Biochemist: The target is a PqqD family protein from Actinomycetota: MRASSAYEIKHVRGGVAPALLADPSRVDQVEVLELESGEVVLLWDLGAADARRVVRALREELLTLEAEQFIARCRALDAQLAGGAGGLR

The starting nanobody, numbered sequentially, is: AVQLQASGGGFVQPGGSLRLSCAASGFTVSSYHMGWFRQAPGKEREFVSIIRVYGGSTYYADSVKGRFTISRDNSKNTVYLQMNSLRAEDTATYYCAATEGHGGFLRDAPYWGQGTQVTVSS

Folding the sequences together gives this model.
């Protein structure tokens, strides 16, 4: 099954951090939803730059990969983000 | 240590309502993505609902949309699942789960509560 027939990617841009907190970064929300069930399979809260990179890559792969390959790709990215190599800001 | 305690299950007639609670200790519910899953005997655990850390966005499985509402009360460090218009197929053990701030795959969430039984029967 083609990944685009099984999954959808949502990207919600984050709000503006209050100036008094001195935190200019914002957190974007990225989700992968399973279309048949409505299940949120995967969710991430990412800085805007990371979210843009991840969403761009995954949307291209959604069109080219099979469903299992797409999920394996998502698991690899999740492991990189959890590993803390400067991925989440 | 992180603990989640689900409660509020019971016996109810079809069309009835229940509210489940998931009380957290060892962490603040506003810092975790919080969700509900359910499992009927002989079936795999099934996604029900989630409420996100940032923005409080809520999501529901198609089978429960319009009938169930997830909410969070930060002052009580508790997440709720309001279940209305209950049906026999909603009979299951309901589990709450939490995953850390950046997120991840929800079925692999690191923290799970004990279940609370919901039985819908005439």
């Amino acid at each position: 099954m083609r990944a685009s027939s099984a999954y959808e990617i949502k990207h919600v841009r984050g709000g503006v951090a209050p100036a008094l907190l001195a935190d200019p970064s914002r957190v974007d929300q990225v989700e992968v939803l399973e279309l048949e069930s409505g299940e949120v399979v995967l969710l991430w809260d990412l800085g805007a730059a990371d979210a843009r990179r991840v969403v761009r890559a995954l949307r291209e792969e959604l069109l080219t990969l099979e469903a299992e390959q797409f999920i394996a790709r998502c698991r690899a990215l999740d492991a990189q983000l959890a590993g803390g190599a400067g991925g989440l800001r | 240590a992180v603990q989640l305690q689900a409660s509020g299950g019971g016996f109810v007639q079809p069309g009835g309502s229940l509210r489940l609670s998931c009380a957290a200790s060892g962490f603040t519910v506003s810092s975790y993505h919080m969700g509900w899953f359910r499992q009927a005997p002989g079936k795999e655990r099934e996604f029900v609902s989630i409420i996100r850390v940032y923005g409080g966005s809520t999501y529901y499985a198609d089978s429960v949309k319009g009938r169930f509402t997830i909410s969070r009360d930060n002052s009580k460090n508790t997440v709720y699942l309001q279940m209305n218009s209950l049906r026999a197929e909603d009979t299951a053990t309901y589990y709450c789960a939490a995953t850390e701030g950046h997120g991840g795959f929800l079925r692999d969430a690191p923290y799970w509560g004990q279940g609370t039984q919901v039985t819908v029967s005439s």

Structural biologist: All structures and binding effects here are computed predictions, not experimental measurements.

Biochemist: How does G104S affect binding?

Structural biologist: Predicted binding suffers badly. The binder's Gly104, in CDR3, forms a backbone hydrogen bond with target strand residue Leu43, and the mutant cannot be placed reliably. There may be no room for a side chain here.

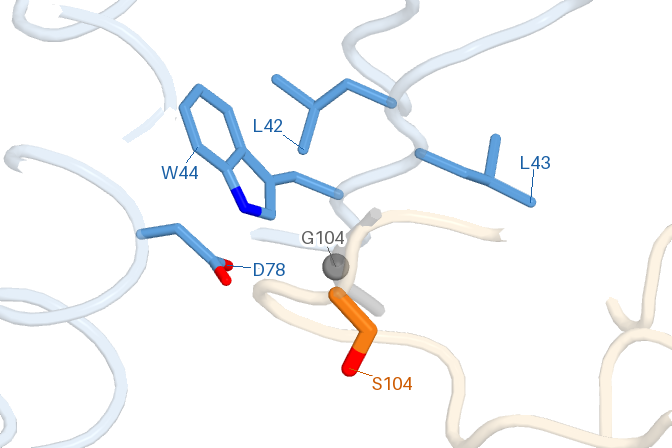
G104S, with the old residue gray, the new orange, and target Leu42, Leu43, Trp44 and Asp78 blue. The close-ups each come from a single predicted structure, whose polar contacts are dashed; the text follows the consensus of the predictions, so the two can differ.

Biochemist: Is L106Y a good idea or a bad one?

Structural biologist: Bad; modelled binding drops sharply. The binder's Leu106 rests against target Val40 and Leu43 and pairs its backbone with Val41. Tyrosine leaves no convincing complex, perhaps because its ring is too bulky.

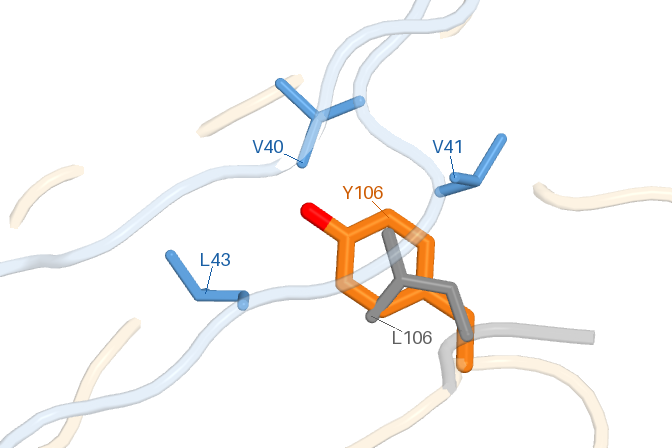
L106Y beside target Val40, Val41 and Leu43.

Biochemist: Would H102G make the complex more or less stable?

Structural biologist: Less stable, by prediction. Glycine keeps the backbone bond to target Asp45 but gives up histidine's packing against target Trp44 and Ala82. The binder's Ile50 and Arg52 also lose contacts.

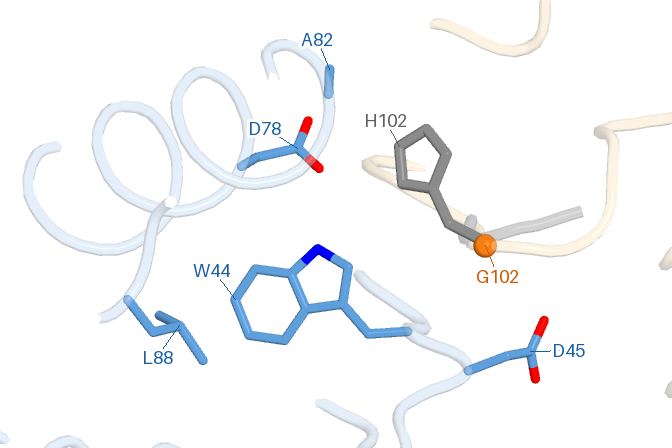
H102G with target Trp44, Asp45 and Ala82.

Biochemist: What does D108S do?

Structural biologist: Binding is expected to suffer. Serine cannot replace the salt bridge from binder Asp108 to Arg75 on the target's helix, and the binding mode becomes uncertain.

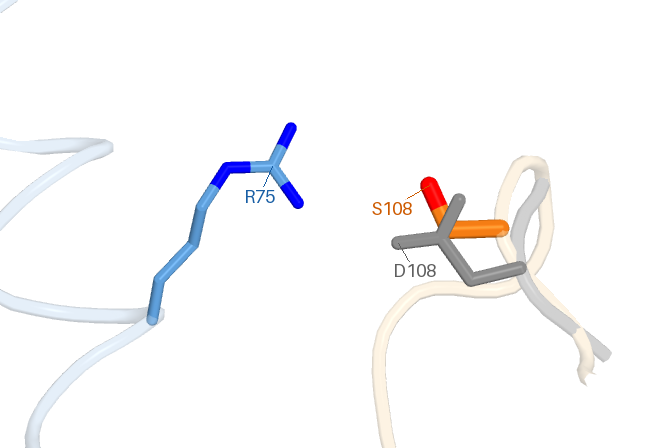
D108S near target Arg75.

Biochemist: Y54L: good or bad for binding?

Structural biologist: Good; predicted affinity rises, and this becomes the working design. In CDR2, Leu54 keeps the backbone hydrogen bond to target Gln29 but sheds tyrosine's packing against target Val27 and Asp45. The contacts don't explain the gain.

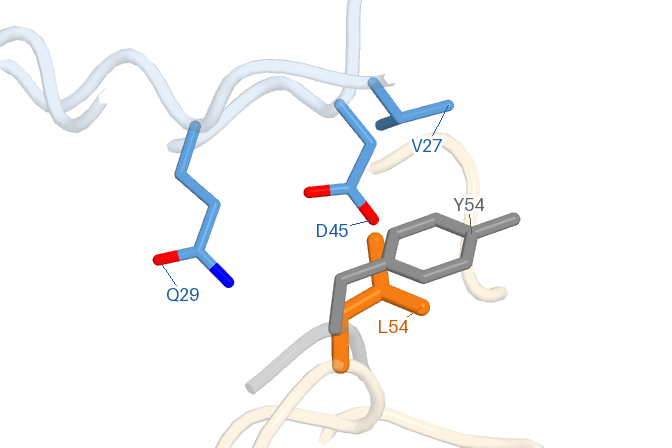
Y54L with target Val27, Gln29 and Asp45.

Biochemist: With Leu54 in place, how stable is the complex after H102G?

Structural biologist: Less stable in the model. Here histidine and glycine both make just the backbone bond to target Asp45, so no lost contact accounts for it. Glycine may loosen the loop.

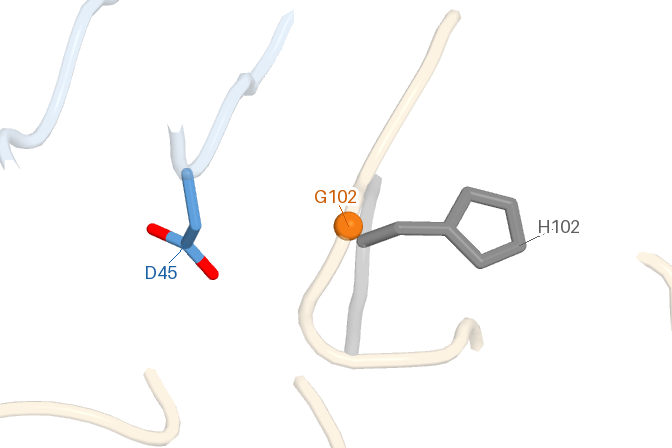
H102G beside target Asp45.

Biochemist: Characterise the effect of H33S.

Structural biologist: Predicted binding improves greatly, and H33S joins Y54L in the working design. In CDR1, His33 lies against target Leu43, which serine only grazes. Binder Thr99 now meets that leucine, Ile50 gains packing against target Val40, and His102 hydrogen-bonds to target Asp78, although binder Leu106 loses its packing. The smaller residue may let the loops settle differently.

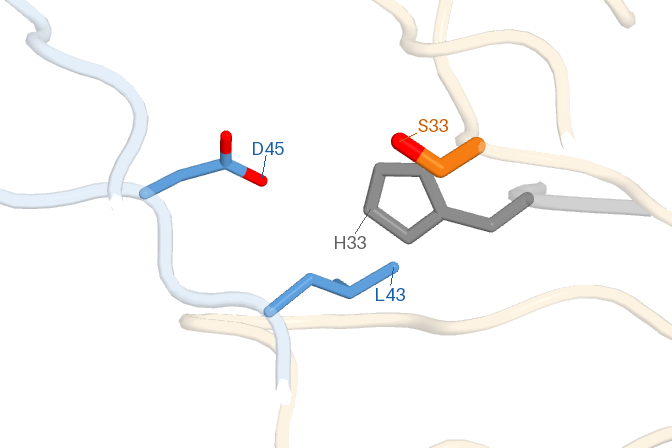
H33S with target Leu43 and Asp45.

Biochemist: Is V53L/H102K/F105W a good move?

Structural biologist: A bad one; computed binding falls steeply. Binder position 53 stays peripheral, while Lys102 loses histidine's contacts with target Trp44, Asp78 and Leu81. Binder Trp105 touches the same residues as phenylalanine, between the target's strand and helix. No single substitution can be blamed.

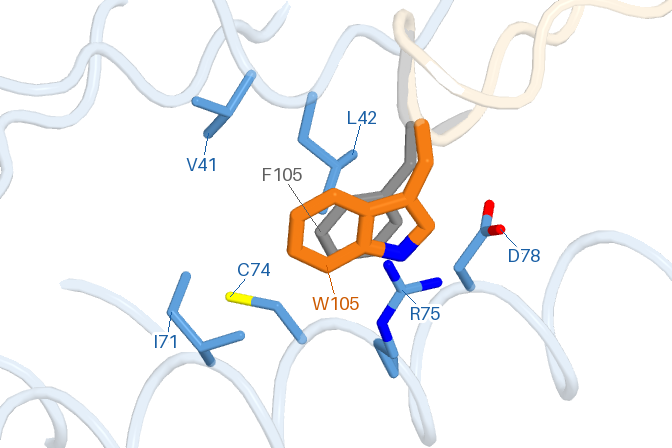
F105W among target Val41, Leu42, Ile71, Cys74, Arg75 and Asp78.

Biochemist: Would H102G stabilise or destabilise the design carrying Ser33?

Structural biologist: It is predicted to destabilise the complex. Packing against target Trp44, Leu81 and Ala82 disappears, as does the hydrogen bond to Asp78. The backbone bond to target Asp45 shifts to binder Gly101, suggesting that the loop slips.

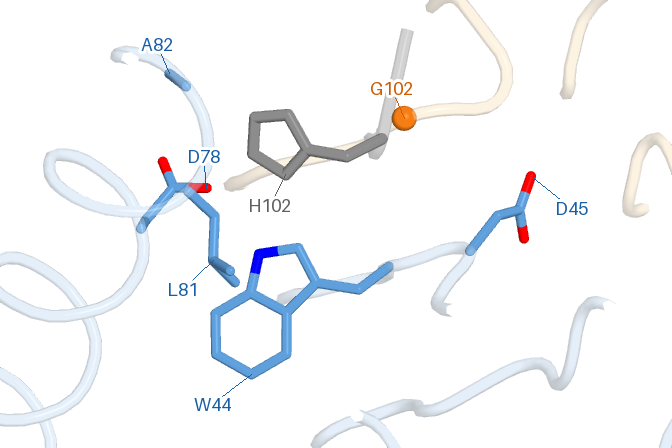
H102G with target Trp44, Asp45, Asp78, Leu81 and Ala82.

Biochemist: What is the effect of S57N/G101A/H102G?

Structural biologist: Modelled binding improves, and all three enter the working design. Binder Asn57 only brushes target Val12 and Gln29, as Ala101 does target Arg89. Binder Gly102 loses histidine's side-chain contacts but holds the backbone bond to target Asp45. Since H102G alone is unfavourable, context matters: alanine might steady the loop, though its contribution isn't isolated.

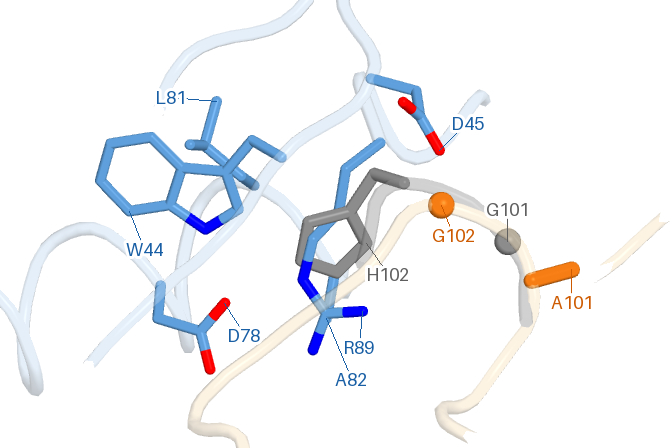
H102G and G101A with target Trp44, Asp45, Asp78 and Arg89.

Biochemist: G104Y/F105Q/R107H: good idea or bad?

Structural biologist: Bad; predicted binding plunges, with no dependable arrangement of the partners. The original residues supply a backbone bond to target Leu43, aromatic packing between strand and helix, and a salt bridge to target Glu39. Disturbing any of these could be responsible.

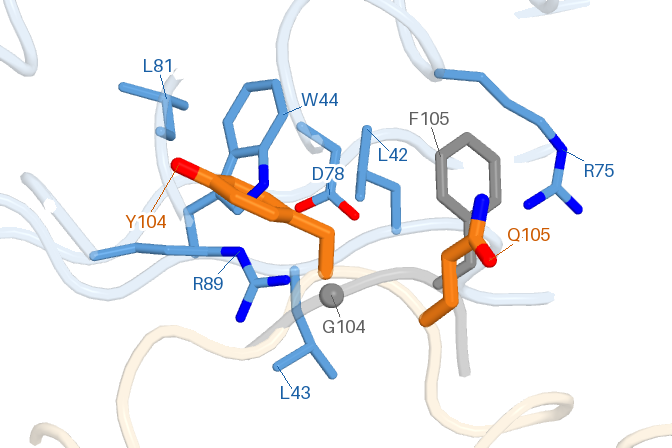
F105Q and G104Y overlaid on the working design's pose, near target Leu42, Leu43, Arg75 and Asp78.

Biochemist: Would N57L/Y59P/G104N give a more or less stable complex?

Structural biologist: Far less stable, according to the model, which finds no trustworthy placement. Proline cannot reproduce binder Tyr59's hydrogen bond to target Glu31, and probably forfeits its packing against Leu33 and Val40. Asparagine at binder position 104 may also crowd the target's strand, but the effects can't be separated.

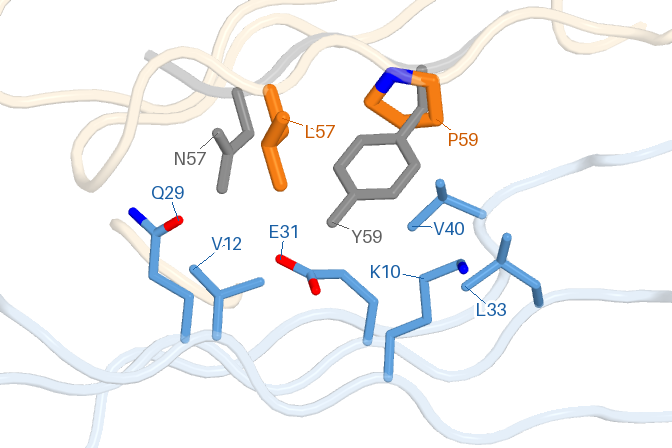
Y59P and N57L overlaid on the working design's pose, near target Gln29, Glu31, Leu33 and Val40.

Biochemist: How does binding respond to G102D?

Structural biologist: It suffers severely in the prediction, and the docking becomes doubtful. Binder Gly102 bonds to the backbone of target Asp45, so an added carboxylate could be repelled by that acidic neighbour.

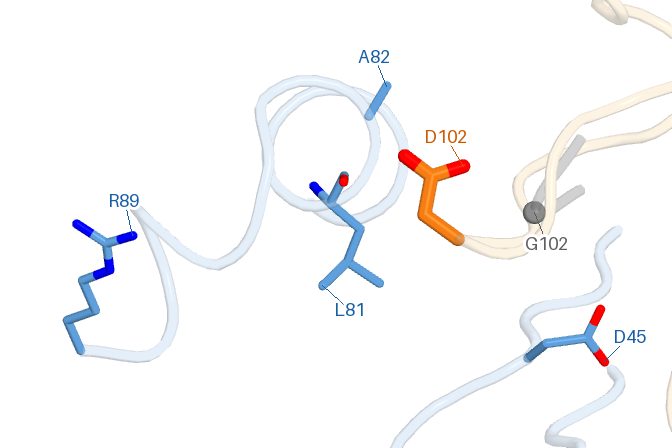
G102D with target Asp45, Leu81, Ala82 and Arg89.

Biochemist: Is G103R helpful or harmful?

Structural biologist: Harmful; expected affinity drops a long way. Binder Gly103's backbone hydrogen bond to target Arg89 is lost, and the new arginine merely skims target Leu43 and Ala82. Binder Ser33, Arg52 and Thr99 lose contacts too. Bulk or repulsion between the arginines may displace the loop.

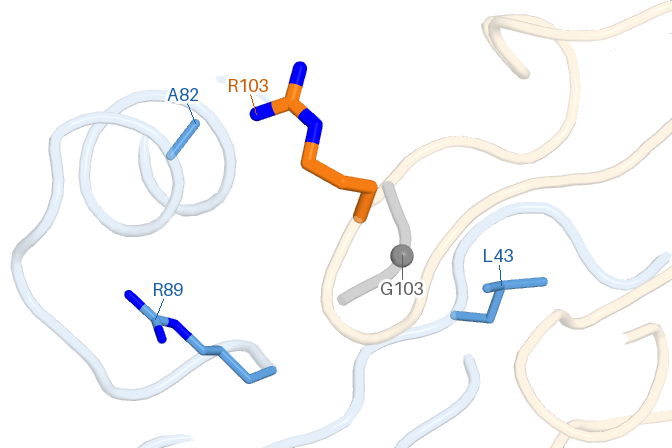
G103R near target Leu43, Ala82 and Arg89.

Biochemist: If E100Y goes in, what happens to the complex?

Structural biologist: It is computed to be less stable. Binder Glu100 forms a salt bridge with target Arg89, whereas tyrosine just leans against it, apparently a poor exchange for paired charges.

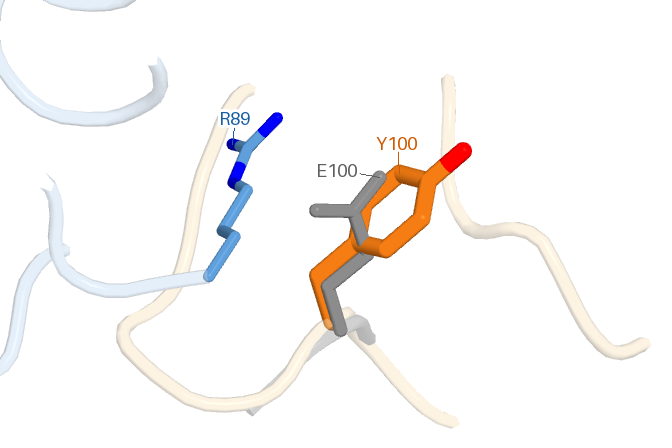
E100Y beside target Arg89.

Biochemist: Describe the effect of Y59F.

Structural biologist: Predicted binding is essentially unaltered, and the working design keeps Tyr59. Phenylalanine loses the hydrogen bond to target Glu31 but still contacts Glu31, Leu33 and Val40, adding Lys10. The ring seems to matter more than the hydroxyl.

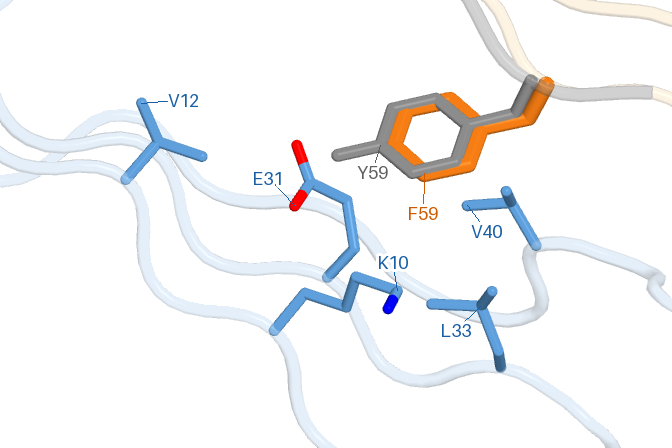
Y59F with target Lys10, Glu31, Leu33 and Val40.

Biochemist: And F105R, good or bad?

Structural biologist: Bad; modelled binding drops heavily, leaving no credible pose. Binder Phe105 nestles among target Val41, Leu42, Cys74, Arg75 and Asp78. Arginine would bring a charge into that partly nonpolar pocket, where shedding water is probably costly.

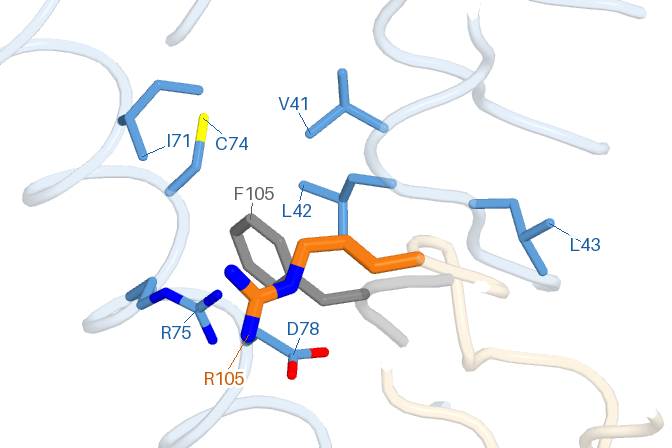
F105R overlaid on the working design's pose, among target Val41, Leu42, Cys74, Arg75 and Asp78.

Biochemist: Would F105E leave the complex more or less stable?

Structural biologist: Much less stable, by prediction, and again without a reliable pose. Glutamate could in principle pair with target Arg75, but both charges fare poorly, suggesting that the pocket needs phenylalanine's nonpolar surface.

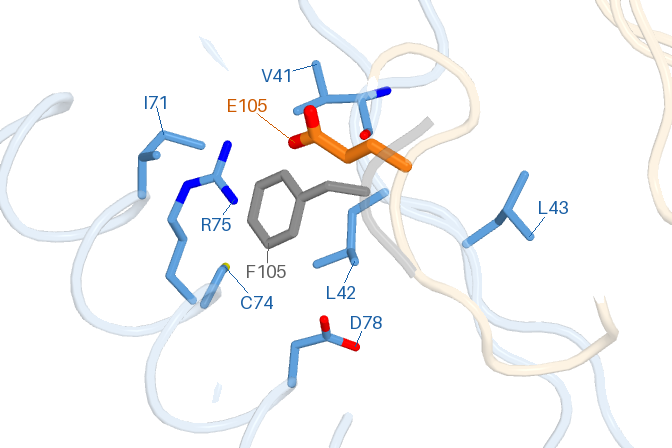
F105E overlaid on the working design's pose, among target Val41, Leu42, Cys74, Arg75 and Asp78.

Biochemist: What does R52L do to binding?

Structural biologist: Computed binding suffers greatly, and the binder's position becomes unclear. Its Arg52, in CDR2, forms salt bridges with target Glu31 and Asp45, hydrogen-bonds to Trp44's backbone and lies against Gln29 and Leu43. Leucine has neither the charge nor the reach, which likely explains the loss.

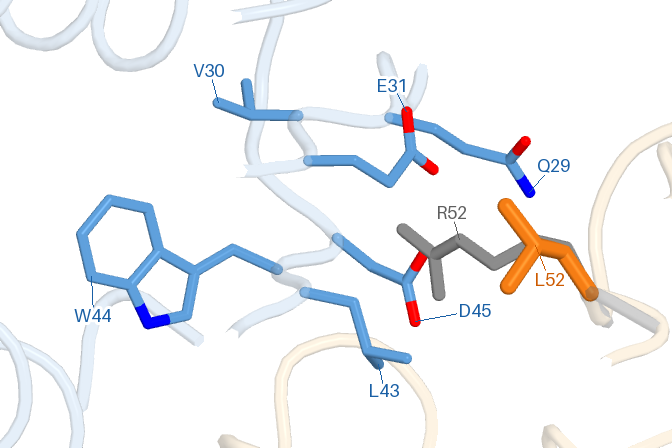
R52L overlaid on the working design's pose, near target Glu31, Leu43, Trp44 and Asp45.

Biochemist: Which design is best overall?

Structural biologist: H33S/Y54L/S57N/G101A/H102G, which has a confidently modelled interface and is predicted to bind far better than the start: AVQLQASGGGFVQPGGSLRLSCAASGFTVSSYSMGWFRQAPGKEREFVSIIRVLGGNTYYADSVKGRFTISRDNSKNTVYLQMNSLRAEDTATYYCAATEAGGGFLRDAPYWGQGTQVTVSS

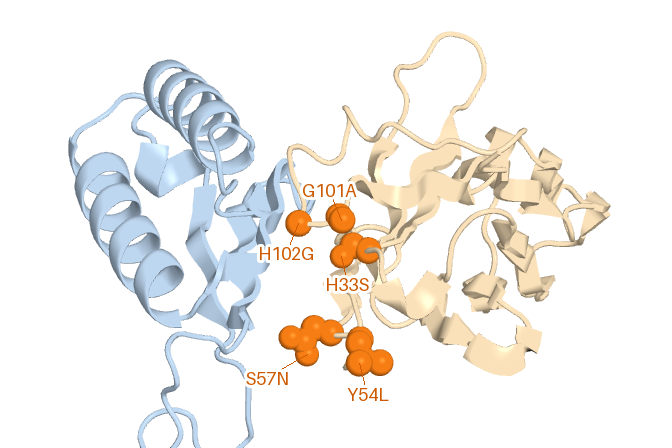
The final complex, with the target pale blue, the binder pale orange and side chains that differ from the start as orange spheres.

Biochemist: What does this target want from a binder?

Structural biologist: The predictions favor a CDR3 whose backbone at positions 102, 104 and 106 pairs with target Asp45, Leu43 and Val41, with binder Phe105 tucked between strand and helix. Complementary charges surround it: binder Arg52 with target Glu31 and Asp45, Glu100 with target Arg89, Asp108 with target Arg75, and Arg107, never changed alone, with target Glu39.

On the binder, they also favor a small serine at 33, leucine over tyrosine at 54 and 106, and an aromatic ring at 59. Glycine at 102 comes out ahead only alongside S57N/G101A. They argue against side chains at 103 and 104, aspartate at 102, either charge at 105, and giving up the salt bridges.